The starting design is a 65-residue minibinder that lies against its target, a thioesterase from Phyllobacterium, with its first strand and its helix forming the interface.

Target sequence: MPEGELYRSAPIAMEKEWIDYNGHLNMAYYNVVFDRGGDEFLAELGFGPTYAAQRRLTIYTAEVHICYVQEIHLDHLVTVTSQLIDFDGKRLHTYNEIIHVDGWVAATSEVLSLHVDMNGPKVVPFPEDVLPKLAFYRDAHAKLGIPARVGKSIGIRRK

Starting binder sequence: MALFEVHITMRLDEDDGEVVFEARLRDADGRTYVLREKSSQADLFAAQAEFFRLVDEFIRELQAQ

The binder's first strand pairs with a target strand through backbone hydrogen bonds to Ala62, Val64, Ile66 and Tyr68. One end of the binder's helix sits against the target's Tyr60 and Pro121, and the other reaches its Asn26, Met27, Ala28 and Asn31. All structures here are computed, and the effects on binding are estimates that no experiment has tested. Each trial makes substitutions in the best design so far and is compared with it.

The first trial is A2L/D29R. The binder's Ala2 only grazes the target's Tyr68 and Val69, and its Asp29 has no lasting contact. The pair is predicted to be helpful and is carried forward. Leu2 packs on the target's Cys67, while Arg29 also stays clear of the target. The larger hydrophobic side chain may extend the interface, though a contribution from the charge reversal cannot be excluded.

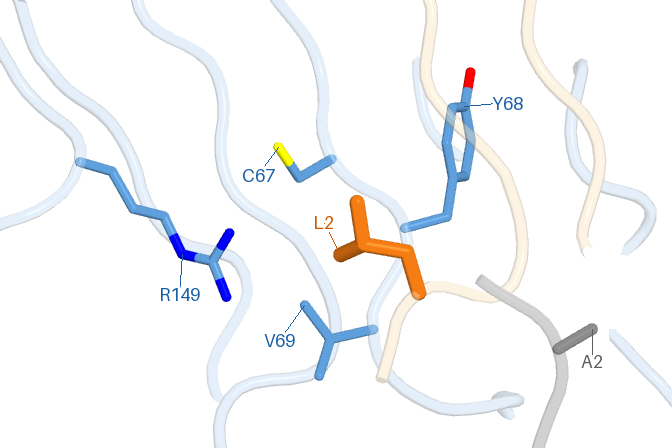
A2L near the target's Cys67, Tyr68 and Val69, with the old binder laid onto the new pose, the old side chain gray, the new one orange and target residues blue. Throughout, dashed lines are the polar contacts of just the one model drawn; some don't hold up in repeat predictions, and the text doesn't count them.

Next comes I8V/Q48M. The binder's Ile8 pairs with and packs on the target's Val64, while Gln48, in its helix, lies on the target's Tyr60 and hydrogen-bonds to the Thr61 backbone. This design ranks far lower and is dropped. Val8 keeps the isoleucine's contacts, but Met48 makes no stable ones. Methionine cannot donate a hydrogen bond as the glutamine amide does, which may explain the loss.

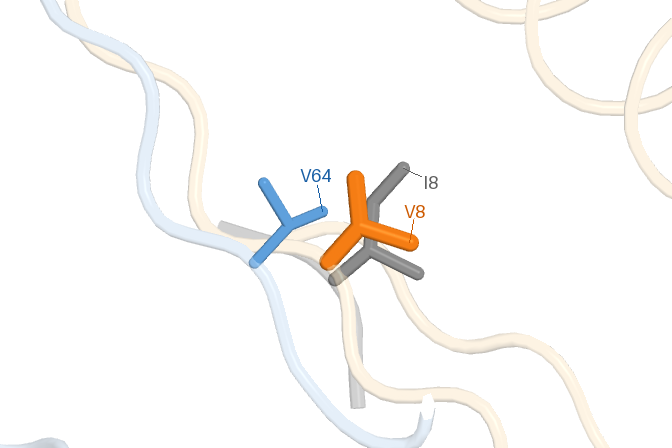
I8V beside the target's Val64.

In F4Y/E5R/L44G, the binder residues replaced are Phe4, which rests on the target's Met27 and Tyr68; Glu5, which hydrogen-bonds to its His65; and Leu44, which packs on its Tyr60 and Pro121. Binding is predicted to weaken greatly, so none is kept. Tyr4 preserves the old contacts, but Arg5 loses the hydrogen bond, and Gly44 retains only a backbone bond to the target's Tyr60. The missing histidine bond and glycine's tendency to destabilize helices could both matter.

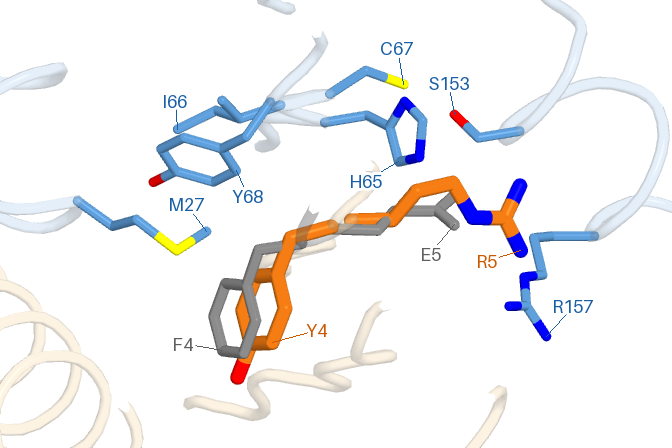
F4Y and E5R with the target's Met27, His65, Cys67 and Tyr68.

L44I/Q48M changes two binder residues that lie on the target's Tyr60, with Leu44 also reaching Pro121 and Gln48 bonding to Thr61. The result ranks far lower and is discarded. Ile44 loses steady contact, and Met48 touches the tyrosine without making the hydrogen bond. A second large loss involving Q48M suggests that this bond matters, although branched isoleucine may also fit poorly.

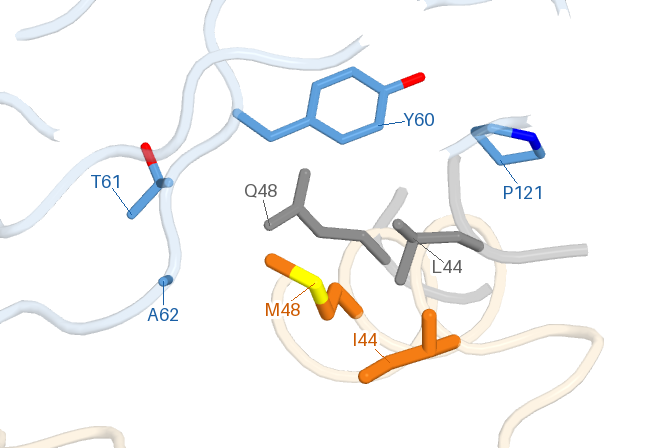
L44I and Q48M near the target's Tyr60, Thr61 and Pro121.

L44A/Q63R again replaces the binder's leucine over the target's Tyr60 and Pro121, along with its Gln63, which hydrogen-bonds to the target's Asn26 and Met27 backbone. The combination is predicted to be harmless, ranking about the same, and is not adopted. Ala44 still touches the target's Tyr60, and Arg63 trades the hydrogen bonds for a salt bridge with the target's Glu71. Either both old side chains are dispensable or the effects cancel.

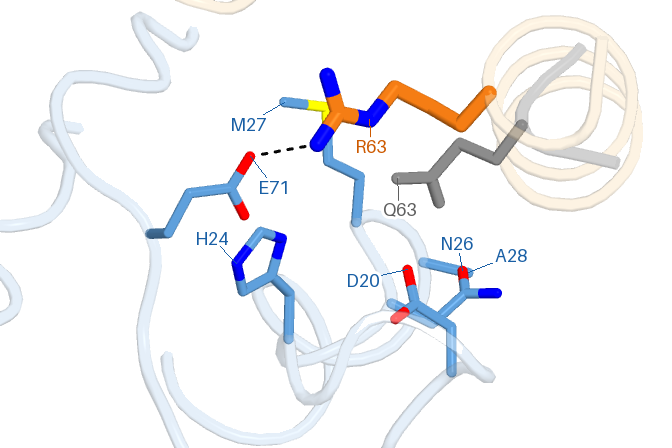
Q63R among the target's Asn26, Met27 and Glu71.

L3K/I8H alters the pairing strand. The binder's Leu3 spreads across the target's Met27 and Tyr68 through Glu71, and its Ile8 lies on the target's Val64. The variant ranks lower and is set aside. Lys3 holds only the backbone bond to the target's Tyr68, whereas His8 keeps the old contacts. Lysine probably cannot replace leucine's broad nonpolar packing, and histidine may be too polar next to a valine.

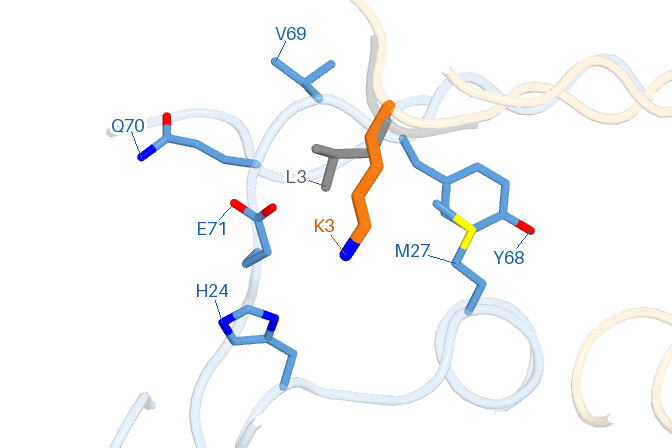
L3K with the target's Met27, Tyr68, Val69, Gln70 and Glu71.

With L3F/Q48L, the binder changes that same broadly packed Leu3 and the Gln48 that bonds to the target's Thr61. The pair is predicted to be very harmful and is dropped. Phe3 touches only the target's Val69 and loses the backbone pairing with Tyr68. Leu48 packs on the target's Tyr60 but has no polar group to offer. Hydrophobicity alone seems insufficient where shape or a hydrogen bond is involved.

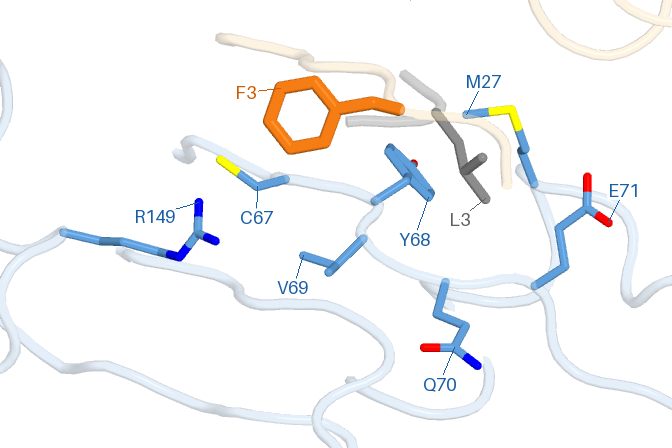
L3F near the target's Met27, Tyr68 and Val69.

I8L/T9F replaces neighbors in the binder's strand, Ile8 on the target's Val64 and Thr9 on its Glu63. Predicted binding weakens, and the best design so far stands. Both new residues keep the same partners, so the contacts do not explain the result. One possibility is that the original side chains, both branched at the beta carbon, support a strand better.

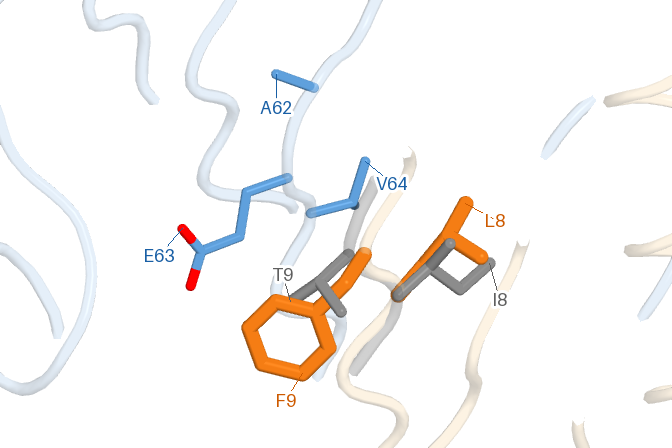
I8L and T9F opposite the target's Ala62, Glu63 and Val64.

In E5K/F45Y, the binder's Glu5 starts out bonded to the target's His65, and its Phe45 nestles among the target's Thr58, Tyr60, Val116, Met118 and Pro121. This trial ranks far lower and is not kept. Lys5 leaves the histidine for the target's Cys67. Tyr45 hydrogen-bonds to the target's Thr58 but loses Val116, Met118 and Pro121. The added hydroxyl may draw the ring out of a mostly nonpolar pocket, compounding the loss at position 5.

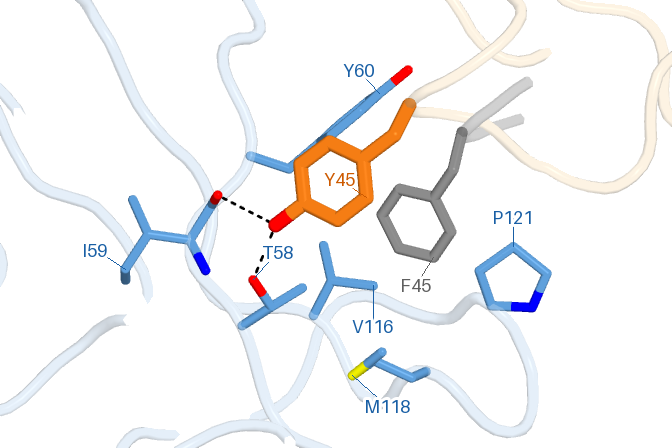
F45Y among the target's Thr58, Tyr60, Val116, Met118 and Pro121.

M10E/F45V changes the binder's Met10, which packs on the target's Tyr60 and Ala62, together with the phenylalanine in that pocket. The substitutions are predicted to be harmful and are discarded. Glu10 keeps its partners and adds a hydrogen bond to the target's Tyr60, but Val45 has no steady contact. Valine is probably too short to reach the pocket, and partly burying a glutamate may carry its own cost.

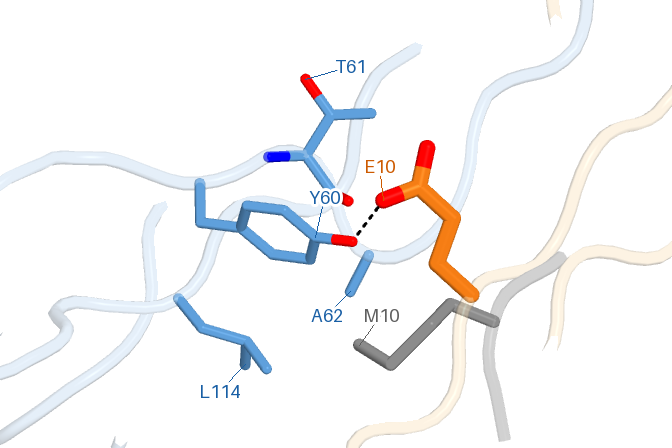
M10E beside the target's Tyr60, Thr61 and Ala62.

Then comes E5D/K38Q/R60E. On the binder, Glu5 bonds to the target's His65, Lys38 has no lasting contact, and Arg60 brushes the target around Asn26 and Ala28. The design ranks lower, so it is left behind. Asp5 retains the histidine bond, Gln38 stays away from the target, and Glu60 packs on the target's Asn26. These contacts offer no clear explanation, although the binder does become more negatively charged.

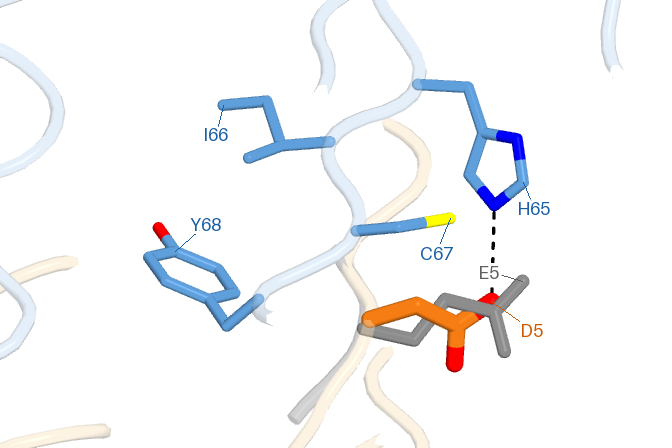
E5D next to the target's His65 and Cys67.

M10F/D56N replaces the binder's Met10, on the target's Tyr60 and Ala62, and its Asp56, which packs on the target's Ala28 and hydrogen-bonds to Asn31. The pair is predicted to strengthen binding and becomes the best design so far. Phe10 adds packing on the target's Thr61 and a backbone bond to Tyr60, while Asn56 keeps the aspartate's contacts without its charge. Fuller packing and easier burial of a neutral amide are both plausible causes.

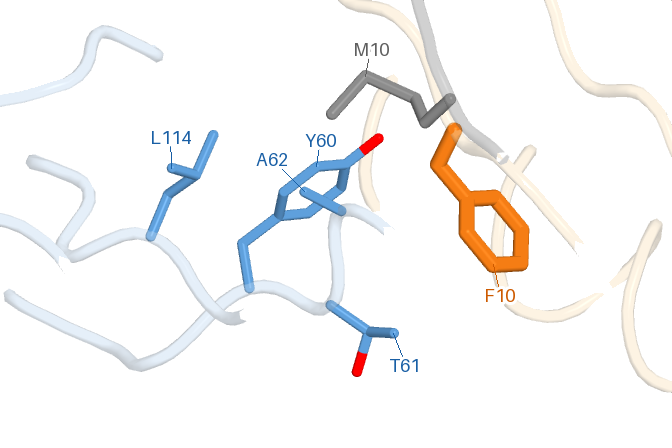
M10F against the target's Tyr60, Thr61 and Ala62.

E5D/I59L shortens the binder's glutamate at the target's His65 and swaps the isoleucine resting on the target's Met27. It ranks lower and is dropped. Asp5 keeps the hydrogen bond but no longer packs on the histidine. Leu59 adds contact with the target's Tyr68, yet the binder's Leu3 loses the target's Met27 and Val69. These conservative substitutions may unsettle the packing at the start of the strand.

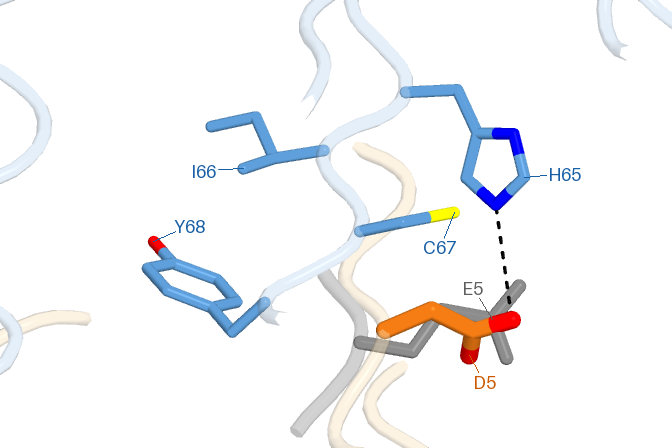
E5D with the target's His65, Ile66 and Cys67.

E5Y/F10M/F45N changes three binder residues: Glu5 at the target's His65, Phe10 along its Tyr60 to Ala62, and Phe45 in the pocket by its Met118. A large predicted weakening of binding rules the set out. Tyr5 packs on the histidine without a hydrogen bond, Met10 keeps its packing but loses the backbone bond to the target's Tyr60, and Asn45 hardly reaches the target. The vacated pocket is a likely contributor.

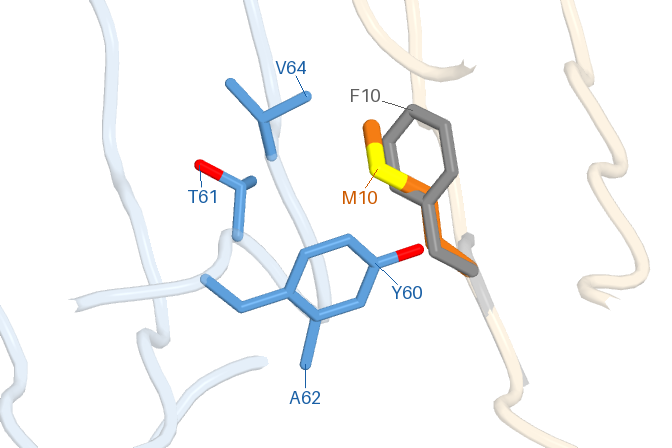
F10M near the target's Tyr60, Thr61 and Ala62.

In E5K/Q41L/Q48K, all three original binder residues make hydrogen bonds to the target: Glu5 to His65, Gln41 to the Pro121 backbone and Gln48 to the Thr61 backbone. The variant ranks far lower and is not kept. Lys5 again leaves the histidine, and Leu41 only skims the proline. Lys48 still bonds to the target's Thr61, so a hydrogen bond alone may not suffice there if it comes with a partly buried charge.

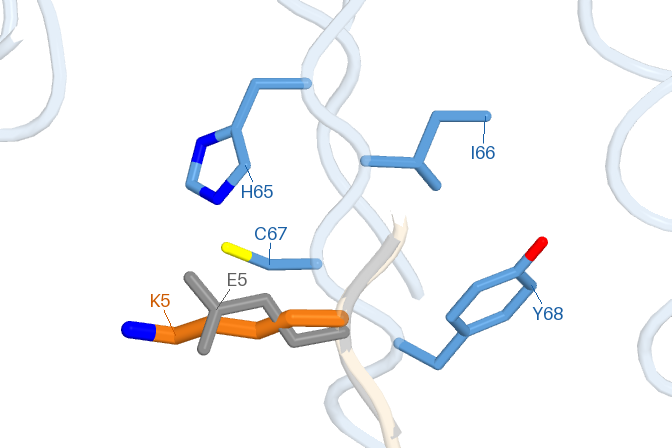
E5K near the target's His65 and Cys67.

L3K/F10W/N56R replaces the binder's Leu3 around the target's Tyr68, its Phe10 along the target's Tyr60 to Ala62, and its Asn56 at the target's Ala28 and Asn31. The set is predicted to be strongly harmful and is discarded. Lys3 nearly loses contact, Trp10 packs as before but lacks the backbone bond to the target's Tyr60, and Arg56 gives up the bond to the target's Asn31. Losses in both strand and helix probably add up.

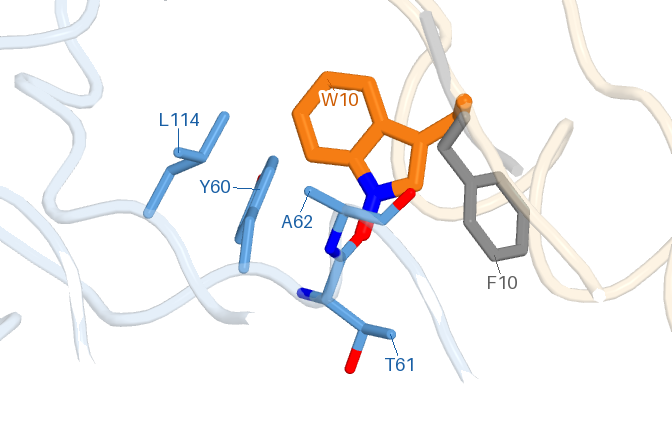
F10W beside the target's Tyr60, Thr61 and Ala62.

Q41L/L44A/R60A changes the binder's Gln41, bonded to the target's Pro121 backbone; Leu44, on the target's Tyr60 and Pro121; and Arg60, on the target's Ala28. This combination ranks higher, and all three are carried forward. Leu41 packs on the proline, Ala44 touches the tyrosine and bonds to it through the backbone, and Ala60 is almost out of contact. Since Q41L and L44A each appeared earlier without a gain, they may work together, with alanine making room for leucine. R60A could also contribute.

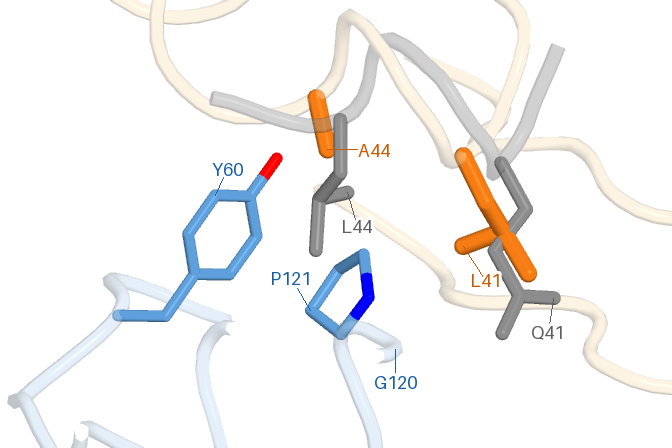
Q41L and L44A near the target's Tyr60, Gly120 and Pro121.

V19F/N56I replaces the binder's Val19, a second-strand residue that just grazes the target's Tyr60, and its Asn56, bonded to the target's Asn31. Binding is predicted to weaken, and the pair is dropped. Phe19 reaches the target's Pro121, but the binder's Ala44 loses its hold on the target's Tyr60. Ile56 packs on the target's Ala28 with no hydrogen bond. Crowding near the tyrosine and the lost polar bond may both count.

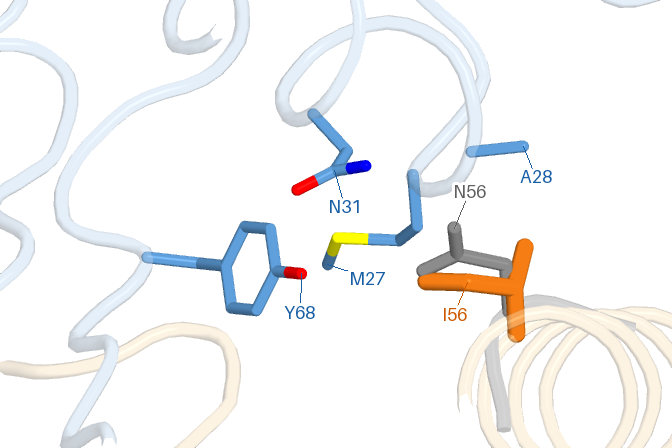
N56I by the target's Met27, Ala28 and Asn31.

The best design overall carries A2L/M10F/D29R/Q41L/L44A/D56N/R60A. It ranks far higher than the start, and its interface is predicted with confidence.

Final binder sequence: MLLFEVHITFRLDEDDGEVVFEARLRDARGRTYVLREKSSLADAFAAQAEFFRLVNEFIAELQAQ

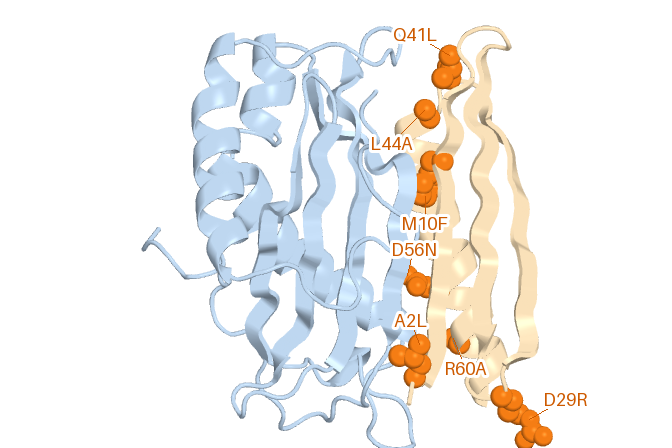
The whole final complex, with the target pale blue, the binder pale orange and side chains that differ from the start as orange spheres.

Because every trial combines substitutions, the preferences at single positions are inferences. The predictions favor a binder strand paired with the target from Ala62 to Tyr68. Along it, they favor leucines at binder positions 2 and 3 for broad packing, glutamate at 5 facing the target's His65, isoleucine at 8 on its Val64, and phenylalanine at 10 over its Thr61 and Ala62.

In and beside the binder's helix, they favor phenylalanine at 45 in the pocket by the target's Met118, and leucine at 41 on the target's Pro121 together with a small alanine at 44. Neutral amides suit binder positions 48 and 56, where glutamine bonds to the target's Thr61 backbone and asparagine to its Asn31. The predictions argue against lysine or phenylalanine at binder position 3, a positive charge at 5, a smaller or more polar side chain at 45, and nonpolar or positively charged replacements for either amide.